Q: The target is an RNA polymerase sigma-70 region 2 domain-containing protein from Acidobacteriota: MELPAYQTNLSSESSAILQRIGKTDKTAVKDCIDTYGNLVWALARKYTDSLEEAEAATQEIFLDIWRYAGRCDSTKFDEVTFIFLIARRRLIIRLQ

The starting nanobody is: EVQLVESGGGLVQAGGSLRLSCVASGITIAFVIMAWYRQPPGNERDWVATIGIRTTSYADSVKGRFTVSRDNAKNTLYLQMNSLEPEDTATYYCWDRLNKIWGQGTLVTVSS

The predicted pose of the binder on its target:
Amino acid sequence: MELPAYQTNLSSESSAILQRIGKTDKTAVKDCIDTYGNLVWALARKYTDSLEEAEAATQEIFLDIWRYAGRCDSTKFDEVTFIFLIARRRLIIRLQ
Amino acid sequence: EVQLVESGGGLVQAGGSLRLSCVASGITIAFVIMAWYRQPPGNERDWVATIGIRTTSYADSVKGRFTVSRDNAKNTLYLQMNSLEPEDTATYYCWDRLNKIWGQGTLVTVSS
Repeated sequence: MELPAYQTNLSSESSAILQRIGKTDKTAVKDCIDTYGNLVWALARKYTDSLEEAEAATQEIFLDIWRYAGRCDSTKFDEVTFIFLIARRRLIIRLQ
Repeated sequence: EVQLVESGGGLVQAGGSLRLSCVASGITIAFVIMAWYRQPPGNERDWVATIGIRTTSYADSVKGRFTVSRDNAKNTLYLQMNSLEPEDTATYYCWDRLNKIWGQGTLVTVSS
């Protein structure tokens, strides 16, 4: 099993989405939700108390992703790690 | 700059069906929590349905009869209304939760 090739395939598709968002490609919006929606939803559900709050948190997280997508350093972090860090930061802010 | 325009209202007999549309401009609806509300004559505006990024939800009075959906290519929100009853008579509004923008509304009249 070749770990680098496996990781490269996952990272290259994912990295293209954030790069496209950073270049204001509106078609990347749907791709991002399709690719990362389950991850963001699972995190939102874990840290909120209702479906309504989880939907609001999910929306806030994707808005943060749009805001910060152009700052993703693809040489250091894969796309899913960046998404996770954005989601975690937003969910911590919501607890305050 | 955000604008919502409802259409598709009209007169329909009880038991009939109608599909409402809400065309959005100034936003991309794929990202937005959108809702339908209705205001019966002489009454307050009541929540009907919400479509979020991951879930949908409905008022008990419309469950099983109404379906909310979106078409991202047309940037349009829909409300499919089946098995209409006279109590469904109202002006129907779409609503953008993030920007707190209402449409102008479309009148639905359900006759017996």

A: All structures here are computed, and every effect on binding is inferred from those models rather than measured.

Q: True or false: editing the binder's Ala30 to Val and Arg54 to Tyr, numbering sequentially along the chain, would favor binding.

A: True, as predicted, and this variant becomes the template. In CDR1, Val30 rests against target Ile33, which alanine only grazes. In CDR2, Tyr54 keeps arginine's packing on target Gly37 and Trp41 and its backbone hydrogen bond to Glu55, while trading a hydrogen bond to Asn38 for bonding to the backbone of Gly37 and Asn38. Binder Phe31 and Ile53 lose contacts with target Gln59. A closer fit may outweigh that loss, but neither edit can be credited alone.

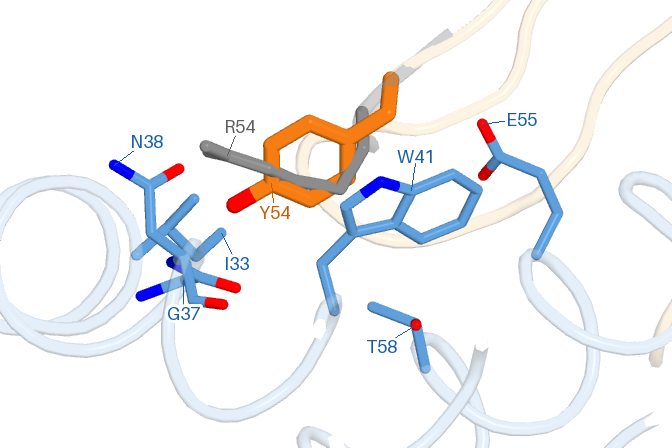
Arg54 to Tyr, with the old side chain gray, the new one orange, and target residues including Gly37, Asn38 and Trp41 blue. Only one of the repeated predictions is pictured each time, with dashes for its possible hydrogen bonds; the text goes by what most predictions agree on, which may be fewer bonds.

Q: Does the variant with Ile33 to Ala and Tyr54 to Glu bind more tightly than the template?

A: No, it is predicted to bind far less tightly. In the template, binder Ile33 lies against target Glu55 and Ala56 and makes a backbone hydrogen bond to Gln59. The variant has no reliable placement, so its contacts are unknown. Alanine plausibly gives up packing, and glutamate would bring a negative charge near target Glu55.

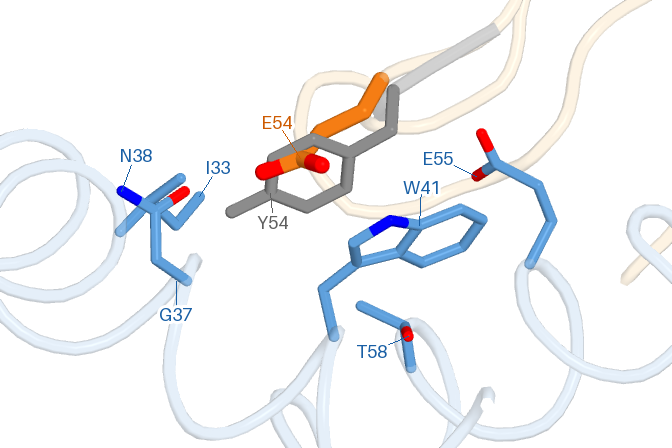
Tyr54 to Glu, with the variant laid onto the template's pose near target Gly37, Trp41 and Glu55.

Q: I'm thinking about Tyr54 to Val for the binder. Is it worth it?

A: Probably not; binding is predicted to fall. Tyrosine reaches target Gly37, Asn38 and Trp41, whereas the valine variant finds no convincing pose. A short side chain that branches next to the backbone may both forfeit that reach and sit awkwardly in the loop.

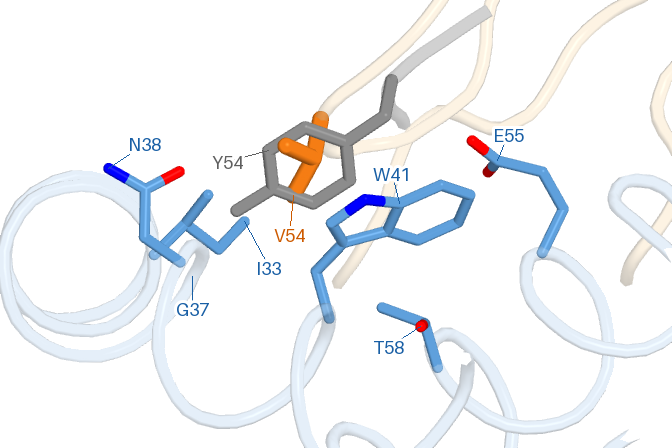
Tyr54 to Val, beside target Gly37, Asn38 and Trp41.

Q: How do Tyr54 to Ala and Leu98 to Asn look for binding?

A: Poor; modelled binding deteriorates sharply, and no dependable complex emerges. The edits remove the ring lying on target Gly37 and Trp41 and put a polar amide where Leu98, in CDR3, meets target Leu63. Losing that hydrophobic pairing could be costly, though this variant cannot separate the effects.

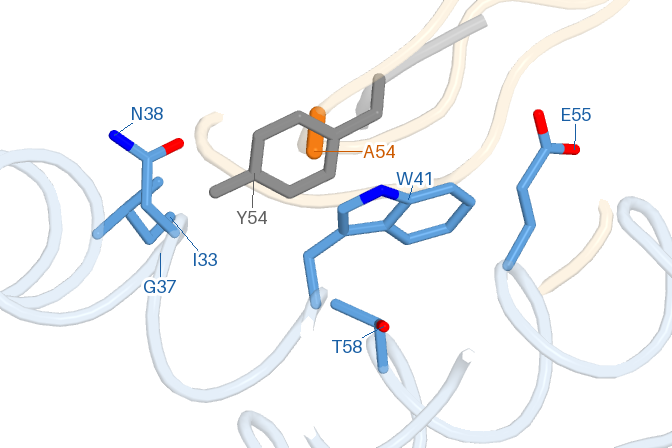
Tyr54 to Ala, with target Gly37, Trp41 and Glu55.

Q: Does Asn99 to Phe reduce the binder's affinity for the target?

A: No, it raises the predicted affinity, and Phe99 joins the template. Neither asparagine nor phenylalanine at this CDR3 position touches the target consistently in these models, so the contacts do not explain the gain.

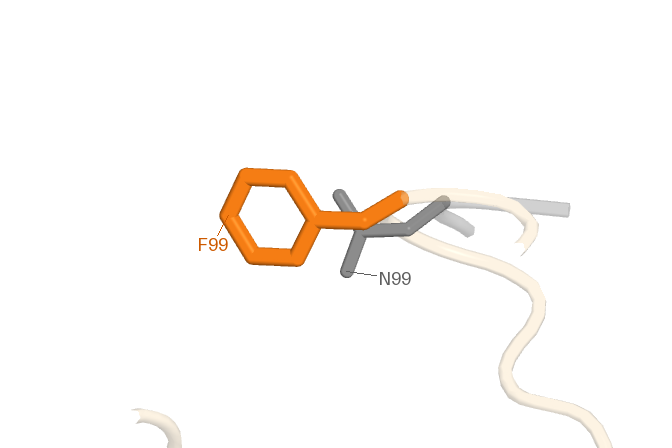
Asn99 to Phe, with no target residue near enough to draw.

Q: True or false: relative to this template, Ile53 to Phe with Tyr54 to Gln would favor binding.

A: False; predicted binding is about the same, and the template stays. Binder Ile53 touches target Phe62, while the larger Phe53 lies against target Ile33, Gly37, Trp41 and Thr58. Gln54 still meets Trp41 but lacks tyrosine's contacts with Gly37 and Asn38. Both positions keep their backbone hydrogen bonds to target Glu55. Gains at one may offset losses at the other.

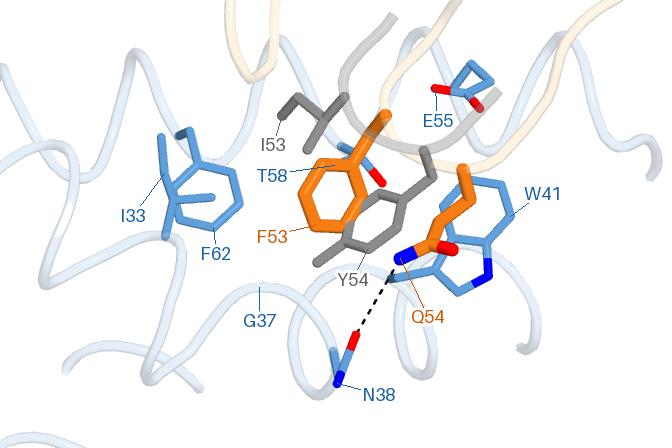
Ile53 to Phe and Tyr54 to Gln, among target Ile33, Gly37, Trp41, Thr58 and Phe62.

Q: Does the Tyr54 to Phe variant bind more tightly than the template?

A: No, about as tightly in the prediction, so Tyr54 is kept. Phenylalanine preserves the packing on target Gly37 and Trp41 and the backbone bond to Glu55. Without the hydroxyl, it loses the hydrogen bonding to the backbone of Gly37 and Asn38, which suggests that this bonding adds little.

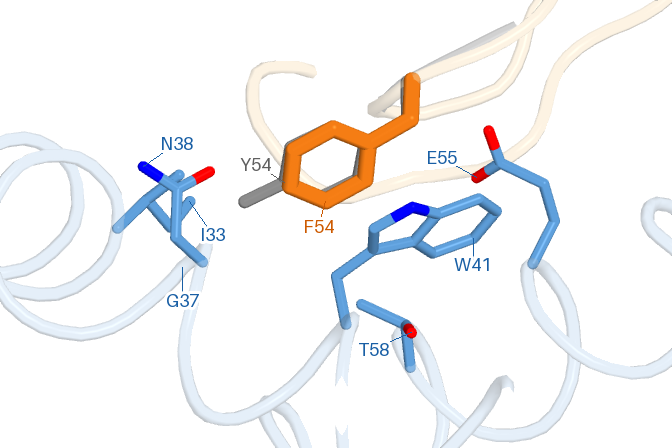
Tyr54 to Phe, next to target Gly37, Asn38 and Trp41.

Q: Would Ile53 to Thr with Leu98 to Glu be worthwhile?

A: Probably not; a large drop in binding is predicted, and the binder cannot be placed with confidence. In the template, Ile53 and Leu98 touch target Phe62 and Leu63, respectively. Polar or charged replacements probably suit this hydrophobic stretch of helix poorly, although either edit could dominate.

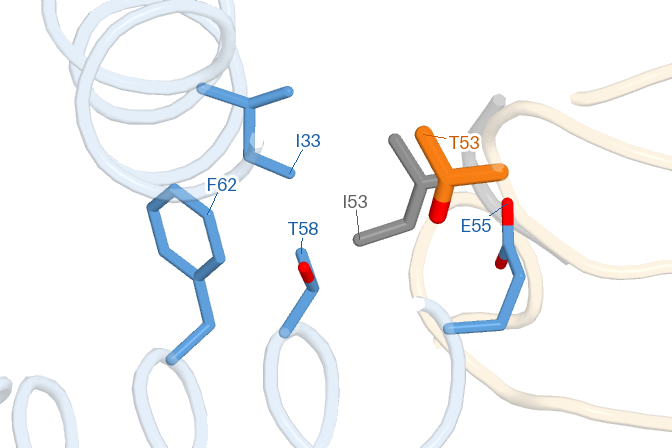
Ile53 to Thr, with target Ile33, Glu55, Thr58 and Phe62.

Q: How do Phe31 to Tyr and Ile33 to Pro look in the binder's CDR1?

A: Poor; predicted binding weakens, and the pose shifts. Phe31 sits among the target's hydrophobic Val29, Ile33, Phe62 and Leu63, whereas Tyr31 meets target Lys30 and Ile33 and hydrogen bonds to Asp34. Pro33 still touches target Gln59 but loses isoleucine's backbone bond to it and its packing on Glu55 and Ala56. Binder Ile53 and Tyr54 gain contacts while Val30 and Thr55 lose some, so the cause is hard to localize.

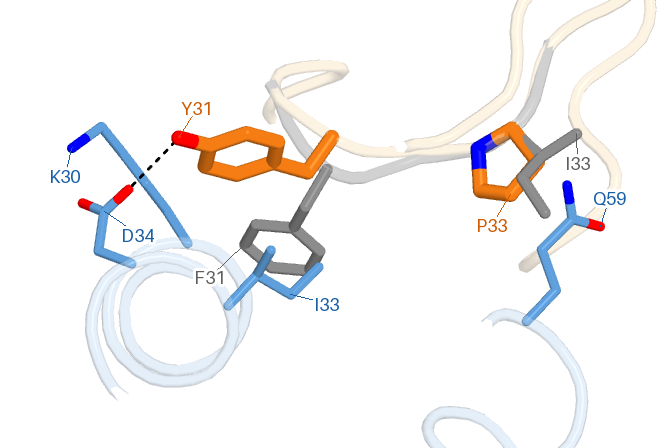
Phe31 to Tyr and Ile33 to Pro, with the old binder laid onto the new pose beside target Lys30, Ile33, Asp34 and Gln59.

Q: Do Tyr54 to Trp and Leu98 to Ile reduce the binder's affinity?

A: Yes, computed affinity falls greatly, with no trustworthy pose to inspect. Tryptophan may be too bulky for tyrosine's place by target Gly37 and Trp41, or isoleucine's different branching may spoil the fit against target Leu63. Both are hydrophobic, which hints that shape matters too.

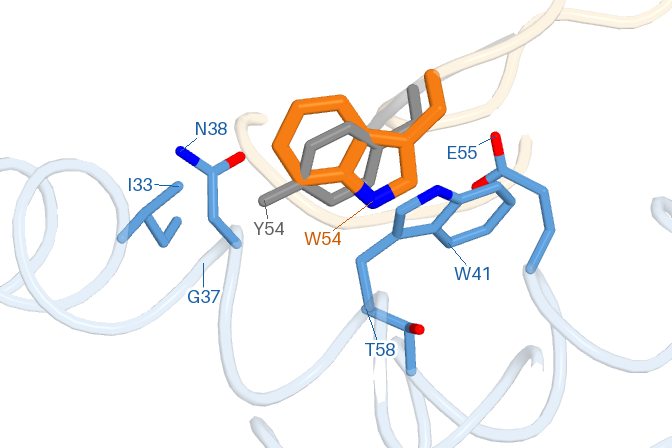
Tyr54 to Trp, near target Gly37, Asn38 and Trp41.

Q: True or false: Thr55 to Ser would favor binding.

A: False; it is predicted to disfavor binding strongly. Binder Thr55, in CDR2, packs against target Trp41 and Glu55 and hydrogen bonds to Glu55 through both backbone and side chain. The serine variant has no well-defined pose. Since serine keeps the hydroxyl and lacks only a methyl group, that methyl probably supplies packing or holds the hydroxyl in position.

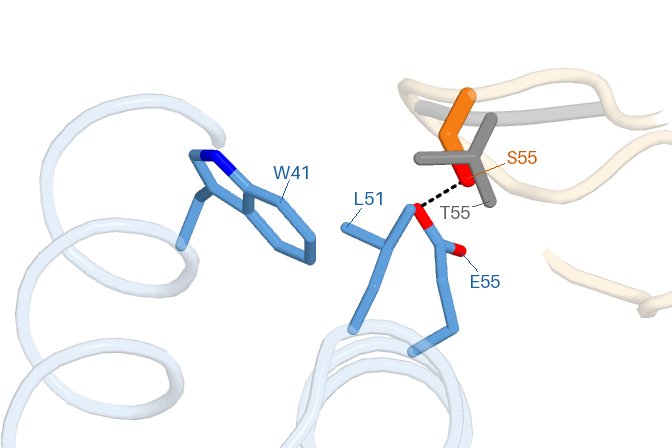
Thr55 to Ser, with target Trp41, Leu51 and Glu55.

Q: Does the variant with Ile33 to Pro and Leu98 to Phe bind more tightly than the template?

A: No, far less tightly by prediction, and its placement is uncertain. Proline has no backbone NH and restricts the chain's shape, which could disrupt binder Ile33's hydrogen bond to target Gln59. Phenylalanine might also crowd target Leu63, where leucine fits. Their shares of the loss are unknown.

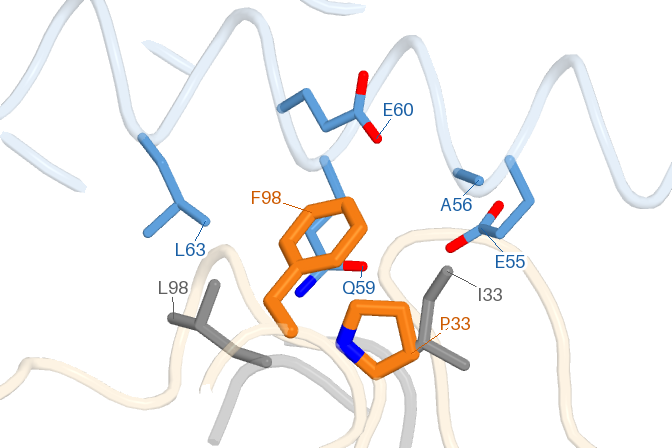
Leu98 to Phe and Ile33 to Pro, along target Glu55, Ala56, Gln59 and Leu63.

Q: What about Tyr54 to Ala with Lys100 to Ser? Is that worth it?

A: Probably, yes. A gain in binding is predicted, and both edits enter the template. The pose shifts: Ala54 gives up tyrosine's contacts with target Gly37 and Asn38, sits against Trp41 and Leu51, and keeps the backbone bond to Glu55. Binder Thr28 now touches target Ile33 and hydrogen bonds to Asp34, while binder Val30 leaves that isoleucine. Binder Phe31 moves off target Val29 and Phe62 and onto Gly37.

Neither lysine nor serine at CDR3 position 100 makes a lasting contact. The small alanine may permit the new seating, but neither edit is isolated. Its acceptance here casts suspicion on Leu98 to Asn in the earlier alanine variant, though that one also lacks Phe99 and Ser100.

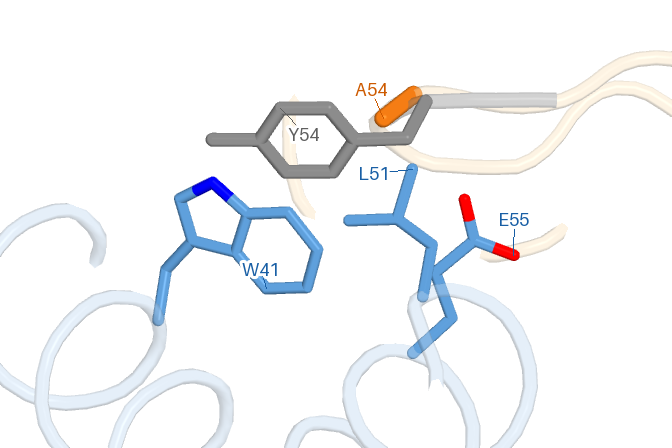
Tyr54 to Ala, with the old binder laid onto the new pose beside target Trp41, Leu51 and Glu55.

Q: How do Ile33 to Leu and Ile53 to Leu look on this template?

A: Poor; expected binding deteriorates greatly, leaving no credible pose. Binder Ile33 rests on target Glu55 and Gln59, and Ile53 on Trp41, Glu55 and Thr58, each also forming a backbone hydrogen bond. Leucine is just as large and similarly hydrophobic, so isoleucine's branching probably matters at one or both sites.

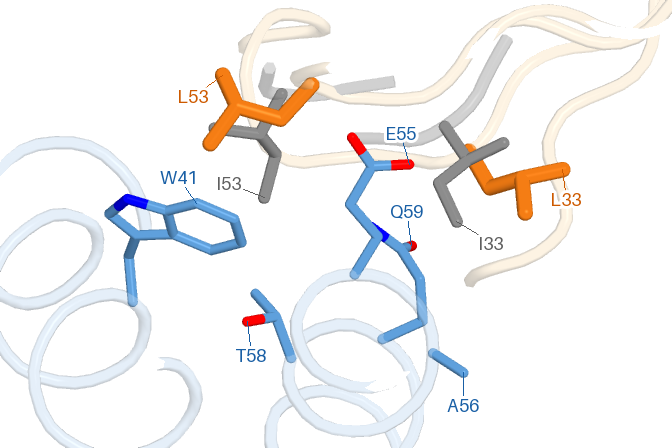
Ile53 to Leu and Ile33 to Leu, with target Trp41, Glu55, Thr58 and Gln59.

Q: Does Ile33 to Pro alone reduce the binder's affinity?

A: Yes, predicted affinity drops steeply, and here proline alone is responsible. No reliable pose shows why, but it probably disturbs the packing on target Glu55 and the backbone bond to Gln59, both of which are lost in the earlier variant with Tyr31.

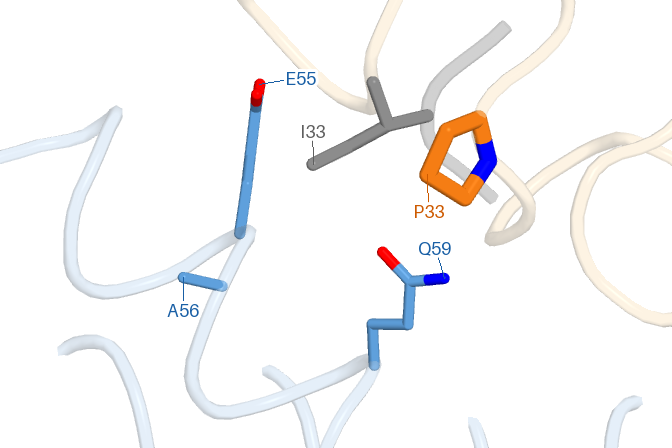
Ile33 to Pro, beside target Glu55, Ala56 and Gln59.

Q: True or false: Ile33 to Pro together with Phe99 to Leu would favor binding.

A: False; modelled binding is far weaker, with no settled pose. In the current template, Phe99 does reach the target, at Val29 and Trp66, and leucine might cover them less well. But proline alone already causes a large predicted loss, so this says little about position 99.

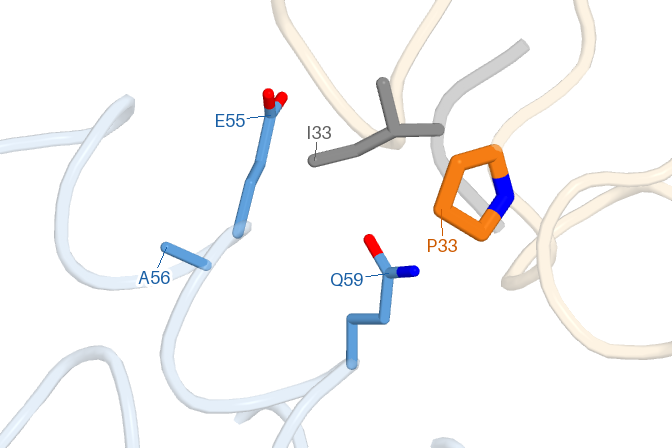
Ile33 to Pro in this variant, with target Glu55, Ala56 and Gln59.

Q: Which design comes out best overall?

A: The one carrying Ala30 to Val, Arg54 to Ala, Asn99 to Phe and Lys100 to Ser. It is predicted to bind far better than the starting nanobody, with moderate confidence in the modelled interface.

Its sequence is: EVQLVESGGGLVQAGGSLRLSCVASGITIVFVIMAWYRQPPGNERDWVATIGIATTSYADSVKGRFTVSRDNAKNTLYLQMNSLEPEDTATYYCWDRLFSIWGQGTLVTVSS

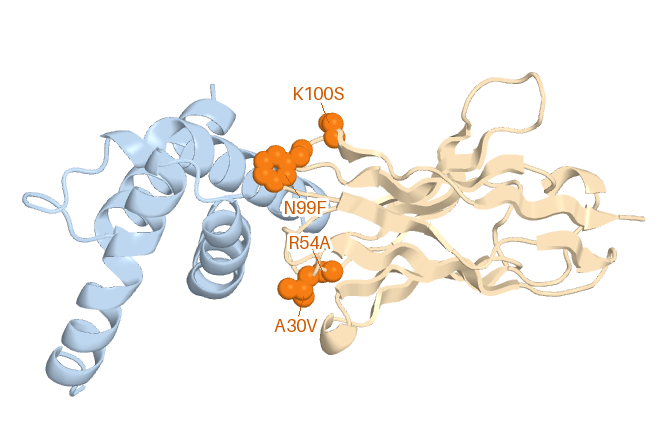
The whole final complex, with the target pale blue, the binder pale orange, and side chains that differ from the start as orange spheres.

Q: What does this target want from a binder?

A: The predictions favor closely fitted hydrophobic side chains against its helices, anchored by backbone hydrogen bonds from binder positions 53 to 55 to target Glu55, and from positions 31 and 33 to target Gln59.

In CDR2, they favor threonine at 55 and a hydrophobic residue such as isoleucine at 53, beside target Trp41. Position 54 is more adaptable, taking tyrosine or phenylalanine in one pose and alanine, alongside Ser100, in the best. In CDR1, Ile27, Thr28 and Phe31 cover target Ile33, while the binder's own Ile33 lies on Glu55 and Gln59. In CDR3, they favor Leu98 against target Phe62, Leu63 and Trp66, and Phe99 against Val29 and Trp66.

They most clearly disfavor proline at binder position 33, serine at 55 and, less severely, valine at 54. Replacing Leu98, making position 53 polar, putting an acid at 54 or swapping Ile33 and Ile53 for leucine also looks risky, though that evidence comes only from paired edits.